# Minibinder design against the Labedaea rhizosphaerae anti-anti-sigma regulatory factor

The target is the anti-anti-sigma regulatory factor from Labedaea rhizosphaerae.

Target sequence: MIRPAWDAGTPAVRVSRHRSDMTVVTVTGALDQPTVRALERVLRQDRTPRLIVDLSAVPELTPAAAGTISRAHARARAEQRRFSVVVPQRAAAKVLAATHAGPQLMRFLTLSDAMRETPPVLLR

Starting binder sequence: MTKEEKEKFEKLLEEGKPYAHMEYEKNGHFTVEISKDATDEDMAKIEKIMEEMTEIVKEIEKKQ

Backbone model:
């Protein structure tokens, strides 16, 4: 994949929008403050009926990032939109499960499963 | 997708180049890669362009 000419830095997030019905937001590196900020803005802006956050490349989930995911989940529930996360790492899944509505969060082990609408793995 | 719709997408992609890597796929599918160096002003521009692209996609979908 060829990166943009303006890019003097490392990518924070990639947004893939599929027509008007699905958005996949991928975090491609460490969840530092600039990345969490970009993630928050992208998730807050999205209005598609299906929003998937792919954290499969993220080794650890910080409290700030968990908060961002939790807020996006709450917004999606209020708007009756489908929200899910791809999080194969057990430690990160546990952090998400500890958030307010975390046990109701739809979790998938792979992006392919999330995009196919395979039954989600409920967080514990 | 009409020639006019392609031209609208291309114009938006060009407007976005200073702020993010943006690519249009076919059938209303596009990607945006956002840098860790993106400022709040950059993000505001990116968000506006993405919204405009999505509105064009919605109009295309209504014709089907």
């Amino acid at each position: 994949m060829i990166r943009p000419a303006w890019d003097a830095g490392t990518p924070a997030v990639r947004v893939s929008r599929h027509r008007s019905d699905m958005t996949v937001v991928t975090v491609t590196g460490a969840l530092d403050q600039p990345t969490v900020r970009a993630l928050e803005r992208v998730l807050r802006q999205d209005r598609t009926p299906r929003l998937i956050v792919d954290l499969s490349a993220v080794p650890e989930l910080t409290p700030a990032a968990a908060g961002t995911i939790s807020r996006a989940h709450a917004r999606a529930r209020a708007e009756q939109r489908r929200f899910s996360v791809v999080v194969p790492q057990r430690a990160a899944a546990k952090v998400l499960a500890a958030t307010h509505a975390g046990p109701q969060l739809m979790r998938f082990l792979t992006l392919s499963d999330a995009m196919r609408e395979t039954p989600p793995v409920l967080l514990r | 997708m009409t020639k006019e719709e392609k031209e609208k997408f291309e114009k938006l992609l060009e407007e976005g180049k200073p702020y993010a890597h943006m690519e249009y796929e076919k059938n209303g599918h596009f990607t945006v890669e956002i840098s860790k160096d993106a400022t709040d002003e950059d993000m505001a521009k990116i968000e506006k362009i993405m919204e405009e692209m999505t509105e064009i996609v919605k109009e295309i979908e209504k014709k089907q």

Every structure and outcome below is a computed prediction, not a measurement.

## Trial 1: F30L, V32M, M43Q

With F30L and V32M in its second strand and M43Q in its second helix, the binder ranks far worse than the starting design, which remains the current lead. Leu30 keeps the backbone hydrogen bond to target Arg17 but loses the packing that Phe30 supplies there. Met32 adds contact with target Val15, while Gln43 still lies against target Arg41 and gains a hydrogen bond to the backbone of nearby Ala38. Losing the aromatic ring is a plausible cause, though the trial cannot separate the replacements.

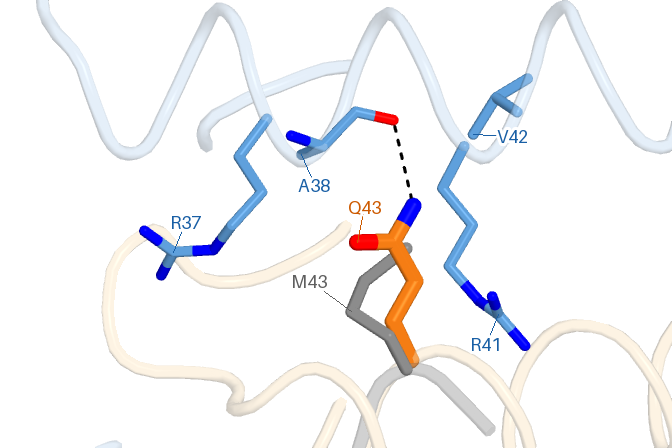
M43Q, with the old side chain in gray, the new one in orange, and target Arg37, Ala38, Arg41 and Val42 in blue. Dashes in these pictures mark polar contacts in a single prediction; only those that persist from model to model count as bonds in the text.

## Trial 2: Y19D

Y19D, in a binder loop, ranks worse and is dropped. Tyr19 only grazes target Trp6, and Asp19 has no stable partner. Farther away, binder Lys36 loses its backbone hydrogen bond and packing with target Thr10. Exchanging a ring for a short, charged side chain may unsettle this part of the binder, but the direct contacts explain little.

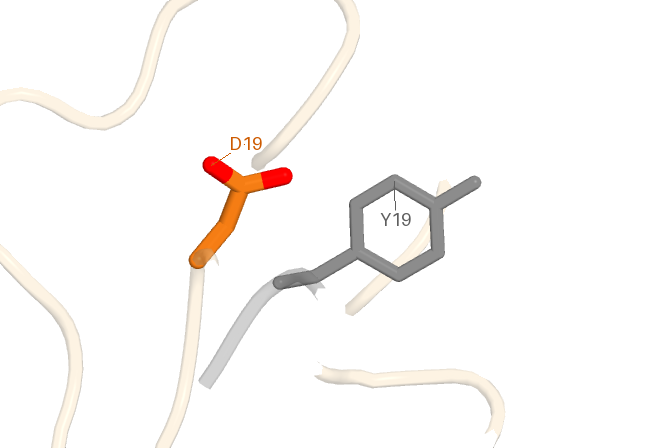
Y19D, with no target residue near enough to be drawn.

## Trial 3: F30W

F30W, in the second strand, raises predicted affinity, and the variant becomes the current lead. Like Phe30, Trp30 pairs its backbone with target Arg17 and rests its side chain against that residue. The kinds of contact are unchanged, so the reason is an inference: the broader indole ring may cover more of arginine's long chain and flat, charged tip. This would also fit the packing lost with Leu30.

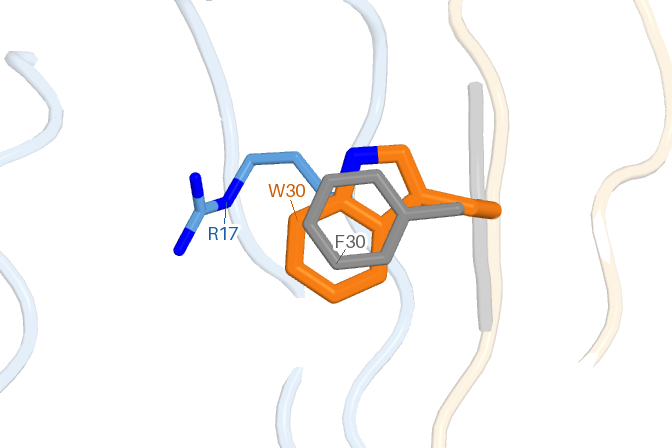
F30W beside target Arg17.

## Trial 4: I34L, S35P, E61N

Combining I34L and S35P in the second strand with E61N in the second helix makes predicted affinity fall sharply, and none is kept. Ile34 forms backbone hydrogen bonds with target Ala12 and Val13; Leu34 loses the Ala12 link, although it newly reaches target Val42. Pro35 touches target Trp6, but proline lacks an amide hydrogen and restricts the backbone, which could distort the strand's end. Binder Lys36 also lets go of target Thr10.

Glu61 has a salt bridge to target Arg19 and hydrogen bonds to target Ser20, whereas Asn61 bonds only to the Arg19 backbone. Either region could account for the fall.

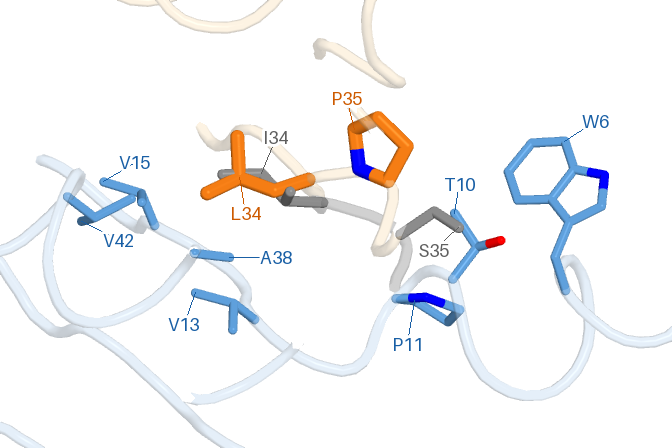
I34L and S35P among target Trp6, Thr10, Pro11, Val13, Val15 and Val42.

## Trial 5: G28S

G28S, early in the second strand, leaves the design far less likely to bind, by the model, so Gly28 stays. Ser28 retains the backbone hydrogen bond to target Arg19 and adds packing there. Nearby, binder His29 loses its hydrogen bond to target Ser16, and binder Thr31 trades packing for a hydrogen bond with that serine. These modest shifts hardly explain so large a loss. Glycine may allow a backbone shape or close approach that even serine hinders.

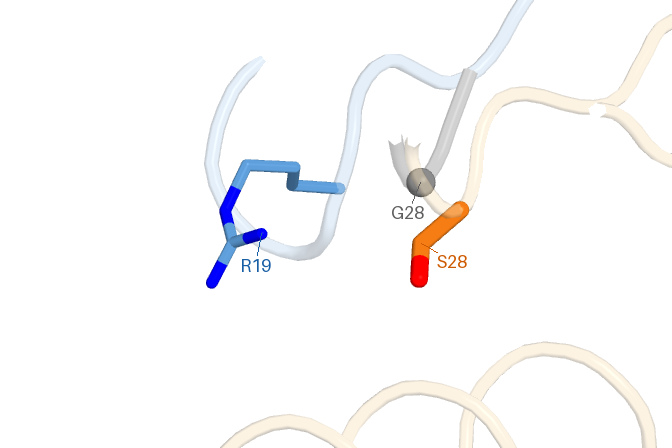
G28S next to target Arg19.

## Trial 6: D42A

D42A, in the second helix, ranks about the same as the current lead and is not adopted. Asp42 forms a salt bridge with target Arg3, while Ala42 makes no lasting contact. The bridge apparently contributes little, as is common for charge pairs that compete with water.

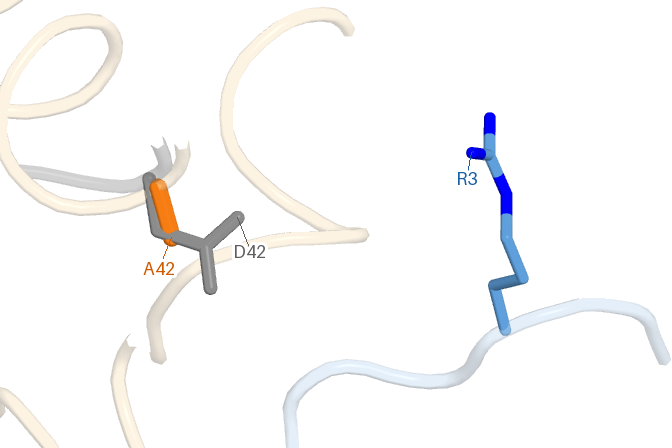
D42A with target Arg3.

## Trial 7: T31Y, K36L, D40Y

T31Y in the second strand, K36L in the following loop and D40Y in the second helix together rank far worse and are discarded. The model cannot place this variant reliably, so only the old contacts can be read. Thr31 lies against target Ser16, and Asp40 pairs with the charge of target Arg41. Lys36 stretches past target Thr10 and Ala12, forms a salt bridge with target Asp32, and hydrogen-bonds to the target's Thr35 and Ala30 backbone. Leucine has no polar tip for that job, although either bulky tyrosine could also be responsible.

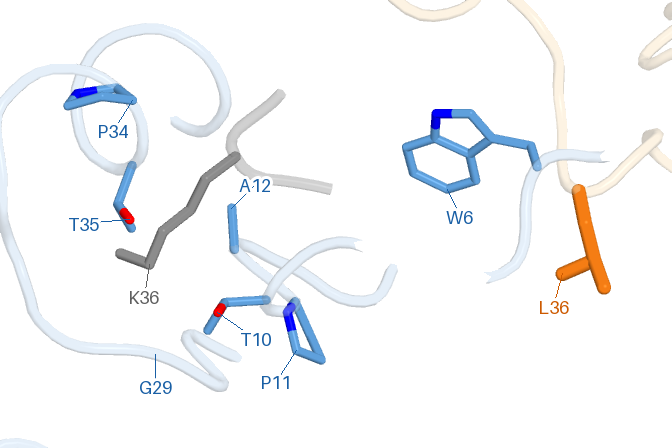
K36L, with the variant laid onto the earlier design's pose, near target Trp6, Thr10, Pro11, Ala12, Gly29, Pro34 and Thr35.

## Trial 8: A38R

Predicted affinity is essentially unchanged by A38R, in the loop before the second helix, and the current lead stands. Neither alanine nor arginine engages the target steadily. Elsewhere, binder Asn27 gains a hydrogen bond to target Arg19, while binder Lys36 stops leaning on target Thr10 and the bridge to target Arg3 lapses, with no evident net effect.

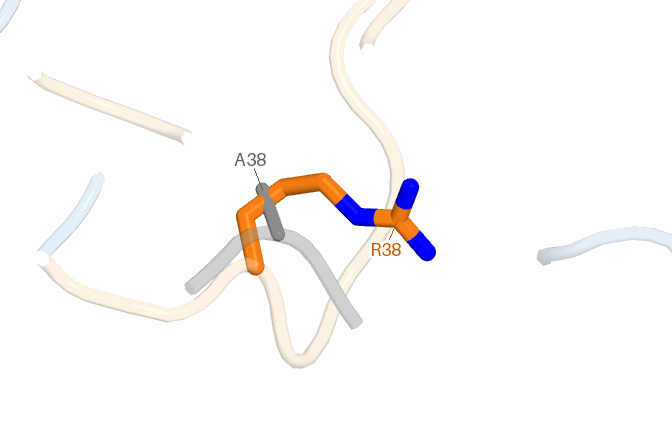
A38R, with no target residue within drawing distance.

## Trial 9: E51S

With E51S in the second helix, the ranking holds about level, and Glu51 is retained. Both side chains merely brush target Gln45, which suggests that neither length nor charge matters much here. Binder Asp42 again parts from target Arg3 without apparent cost.

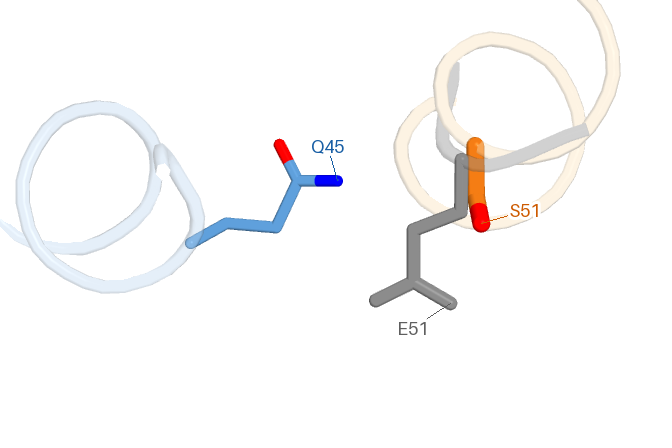
E51S near target Gln45.

## Trial 10: E51Q

E51Q leaves the design about as likely to bind, by the model, and is not carried forward. Glutamine preserves glutamate's size while removing its charge, and the contact with target Gln45 stays marginal. Together with serine, it marks this helix position as peripheral.

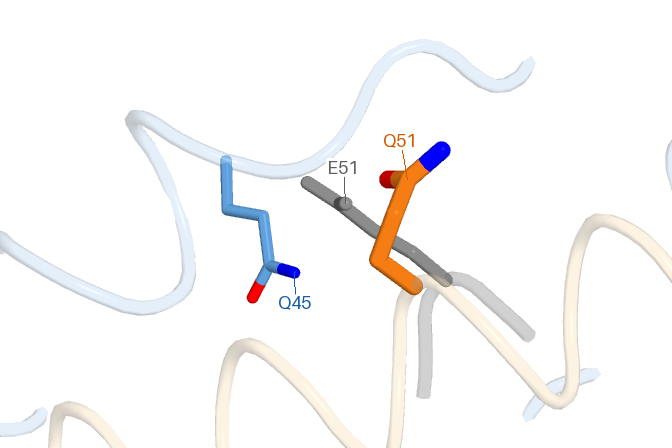
E51Q near target Gln45.

## Trial 11: T39F, D42H, E61D

When T39F in the loop joins D42H and E61D in the second helix, predicted affinity falls, and the set is dropped. Phe39 loses threonine's faint touch on target Arg3, and His42 loses the salt bridge to it. Asp61 keeps glutamate's charge but is one carbon shorter, and it only skims target Arg19 and Ser20. Since D42A shows the Arg3 bridge to be dispensable, lost reach at position 61 is the likeliest explanation, though it is not isolated.

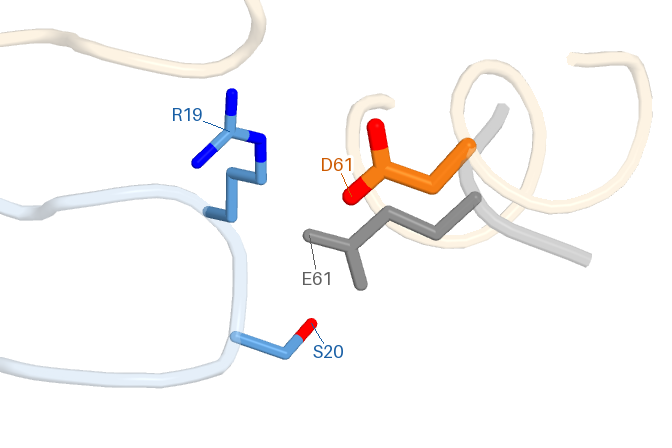
E61D beside target Arg19 and Ser20.

## Trial 12: K36N, D37N, D42W

The loop replacements K36N and D37N, with D42W in the second helix, rank far worse and are not kept. Asn36 retains only packing with target Ala12, giving up the salt bridge to target Asp32 and the hydrogen bonds to target Thr10, Ala30 and Thr35. Position 37 has no regular partner before or after, and Trp42 forfeits the bridge to target Arg3. The contacts point mainly to position 36, where short, neutral asparagine seems unable to stand in for lysine.

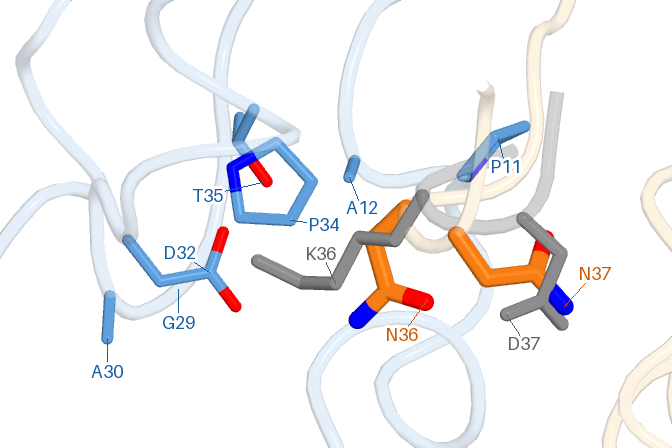
K36N and D37N with target Pro11, Ala12, Gly29, Ala30, Asp32, Pro34 and Thr35.

## Trial 13: H21K, H29D, V57Q

H21K in the first strand, H29D in the second and V57Q in the second helix make the design more likely to bind, by the model. All three join F30W in the current lead.

Lys21 settles against target Trp6, which histidine only grazes. Asp29 gives up a hydrogen bond to target Ser16, but it keeps contact with target His18, adds contact with target Arg17 and bonds to the backbone of target Arg19. Gln57 preserves valine's packing with that same Arg19, reaches target Ser20, and hydrogen-bonds to the Arg19 backbone, which valine's side chain cannot do.

Elsewhere, binder Trp30 gains contact with target Val15 and binder Lys36 with target Pro11, while binder Gly28 loses its backbone bond to target Arg19. The new polar contacts may drive the gain, but no single replacement can be credited.

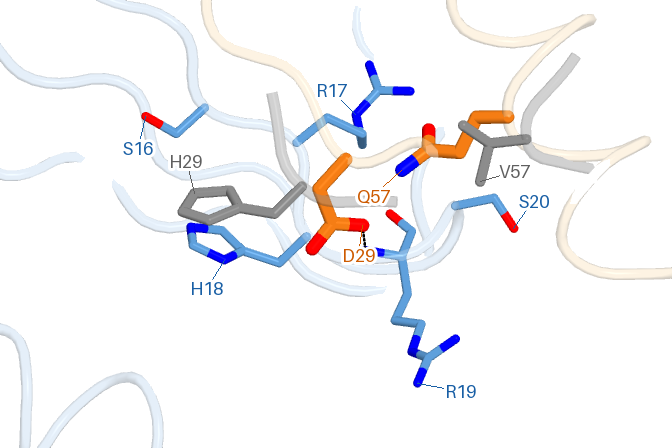
H29D and V57Q along target Ser16, Arg17, His18, Arg19 and Ser20.

## Trial 14: S35F, D40L, A44S

S35F at the end of the second strand, with D40L and A44S in the second helix, ranks about level with the current lead, which stays. Phe35 lies against target Gly9 and Thr10, in a loop that serine scarcely reaches. Leu40 exchanges aspartate's salt bridge and hydrogen bond with target Arg41 for packing with target Arg37, while Ser44 gains a hydrogen bond to that same Arg41. Gains and losses may cancel, or each may be minor.

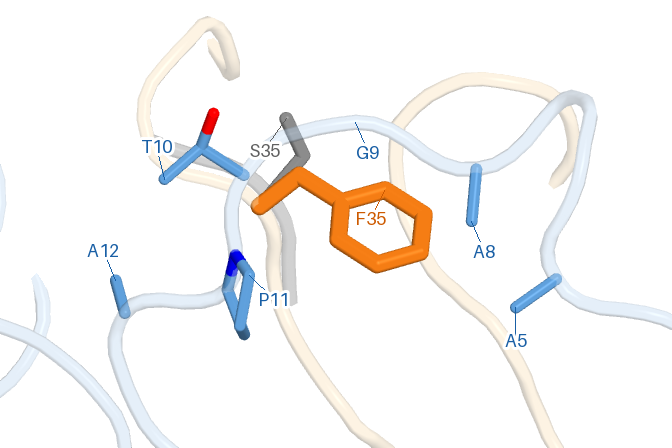
S35F near target Ala5, Ala8, Gly9, Thr10, Pro11 and Ala12.

## Trial 15: A20G, K21H, E33D

A20G and K21H in the first strand, plus E33D in the second, leave predicted affinity about where it is and are not adopted. Gly20 comes just within reach of target Trp6, and His21 rests on that ring as lysine does, so lysine seems inessential here. Asp33 loses contact with target Pro11 but preserves the salt bridge to target Arg14. Binder Ile34 no longer presses on target Val13, and binder Lys36 loses its backbone bond to target Thr10, both without clear cost.

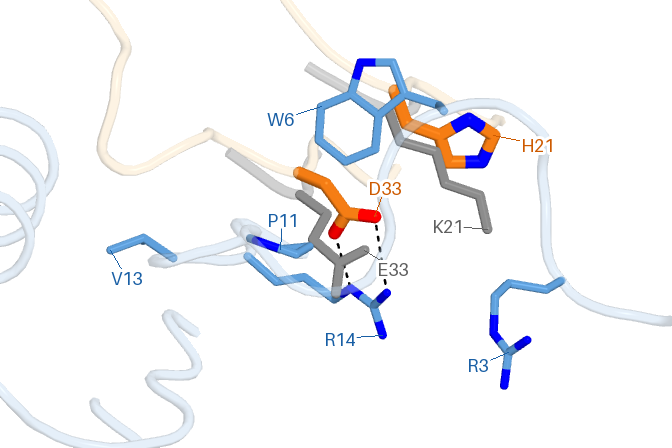
E33D and K21H with target Arg3, Trp6, Pro11, Val13 and Arg14.

## Trial 16: S35G

S35G makes no real difference to the ranking, and Ser35 remains. At this end of the second strand, serine and glycine both have only glancing contact with target Pro11 and Ala12. With phenylalanine also tolerated in combination, side-chain size appears unimportant; any harm from proline would more likely come through the backbone.

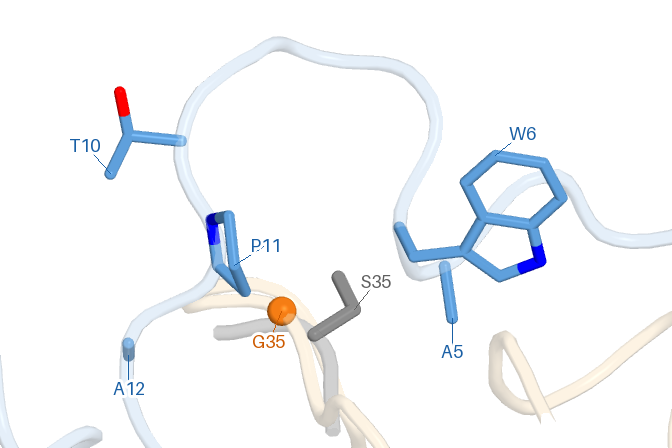
S35G near target Ala5, Trp6, Thr10, Pro11 and Ala12.

## Trial 17: K21R, V32N, E51A

After K21R and V32N in the strands and E51A in the second helix, the design is about equally likely to bind, by the model, and the current lead is unchanged. Arg21 takes over lysine's contact with target Trp6, and Ala51 stays at the fringe of target Gln45. Asn32 maintains the backbone hydrogen bond to target Val15. Because that bond uses no side-chain atoms, a polar residue can plausibly serve in place of valine.

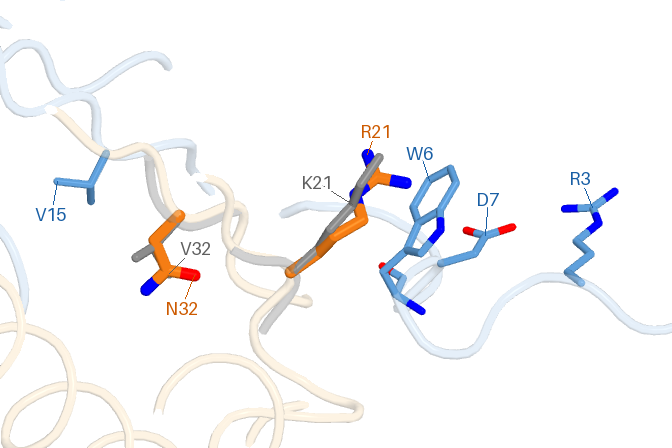
V32N and K21R with target Arg3, Trp6, Asp7 and Val15.

## Trial 18: W30Q, K36T, M50W

W30Q in the second strand, K36T in the loop and M50W in the second helix bring a large fall in predicted affinity and are discarded. Gln30 keeps the backbone pairing with target Arg17 and adds a hydrogen bond, but loses the ring's packing with target Val15 and Arg17. Trp50 extends methionine's contact with Val15 to both of those residues. Thr36 holds on to target Thr10 and Ala12 but no longer reaches target Ala30 or Asp32. The missing ring and missing lysine both echo earlier losses, although the bulk of Trp50 may contribute too.

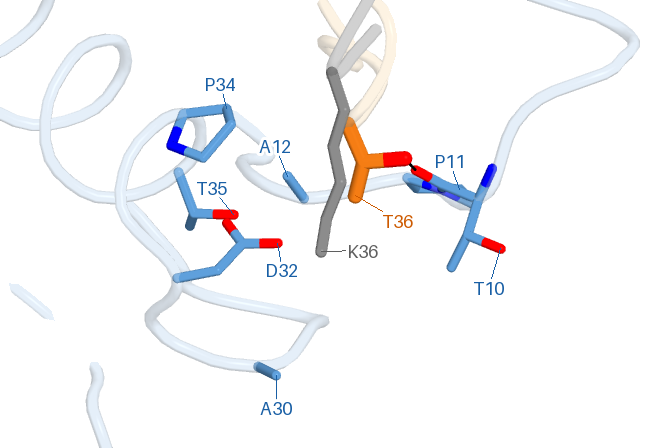
K36T among target Thr10, Pro11, Ala12, Ala30, Asp32, Pro34 and Thr35.

## Trial 19: E61G

E61G, late in the second helix, ranks worse, so Glu61 stays. Glutamate lies against target Arg19 and Ser20 and hydrogen-bonds to that serine's backbone and side chain; glycine does none of this. Binder Gln57 also shifts its hydrogen bond from the backbone of target Arg19 to that of target Arg17. The result supports a need for reach here, consistent with the Asn61 and Asp61 variants, though glycine may also loosen the helix.

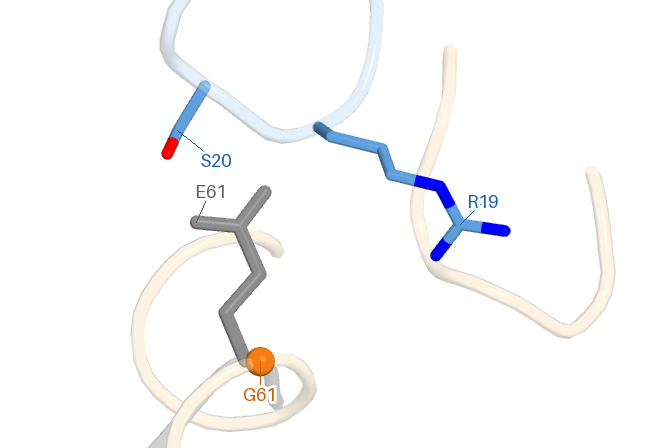
E61G beside target Arg19 and Ser20.

## The final design: H21K, H29D, F30W, V57Q

The best design comes from trial 13, which adds H21K, H29D and V57Q to F30W. It ranks better than the starting design, and its interface is predicted with confidence.

Final binder sequence: MTKEEKEKFEKLLEEGKPYAKMEYEKNGDWTVEISKDATDEDMAKIEKIMEEMTEIQKEIEKKQ

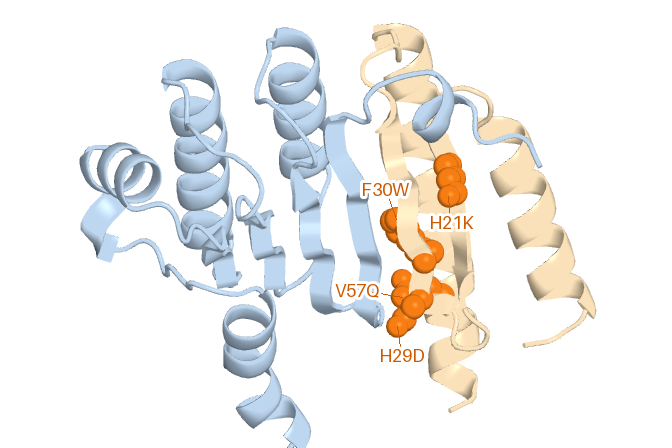
The whole final complex, with the target in pale blue, the binder in pale orange and the side chains that differ from the start as orange spheres.

## What this target wants from a binder

The predictions favor a binder strand whose backbone, at positions 30, 32 and 34, pairs with the target strand from Ala12 to Arg17. Position 30 does best with a broad aromatic side chain, tryptophan, over target Val15 and Arg17. At one end of the strand, the favored residue is a long, positive lysine at 36 that reaches target Asp32 and the backbone of target Ala30. Every variant lacking it ranks far worse, though each carries other replacements too.

At the other end, the predictions favor polar side chains that reach target Arg19 and Ser20: glutamate at 61, along with Asp29 and Gln57, whose benefit is seen only jointly with Lys21. Binder Met43, Glu47, Met50 and Thr54 line the helix's contact face, but their individual worth is untested. Binder positions 38, 42 and 51 appear permissive, as does 35 apart from the doubt over proline, and histidine, lysine or arginine at 21 can meet target Trp6.

The predictions argue against replacing binder Gly28 with even a small residue like serine, putting aspartate in place of binder Tyr19, or shortening binder Glu61. On the less certain evidence of combined replacements, they also disfavor losing the ring at 30, placing proline in the pairing strand, and using a shorter, uncharged residue at 36.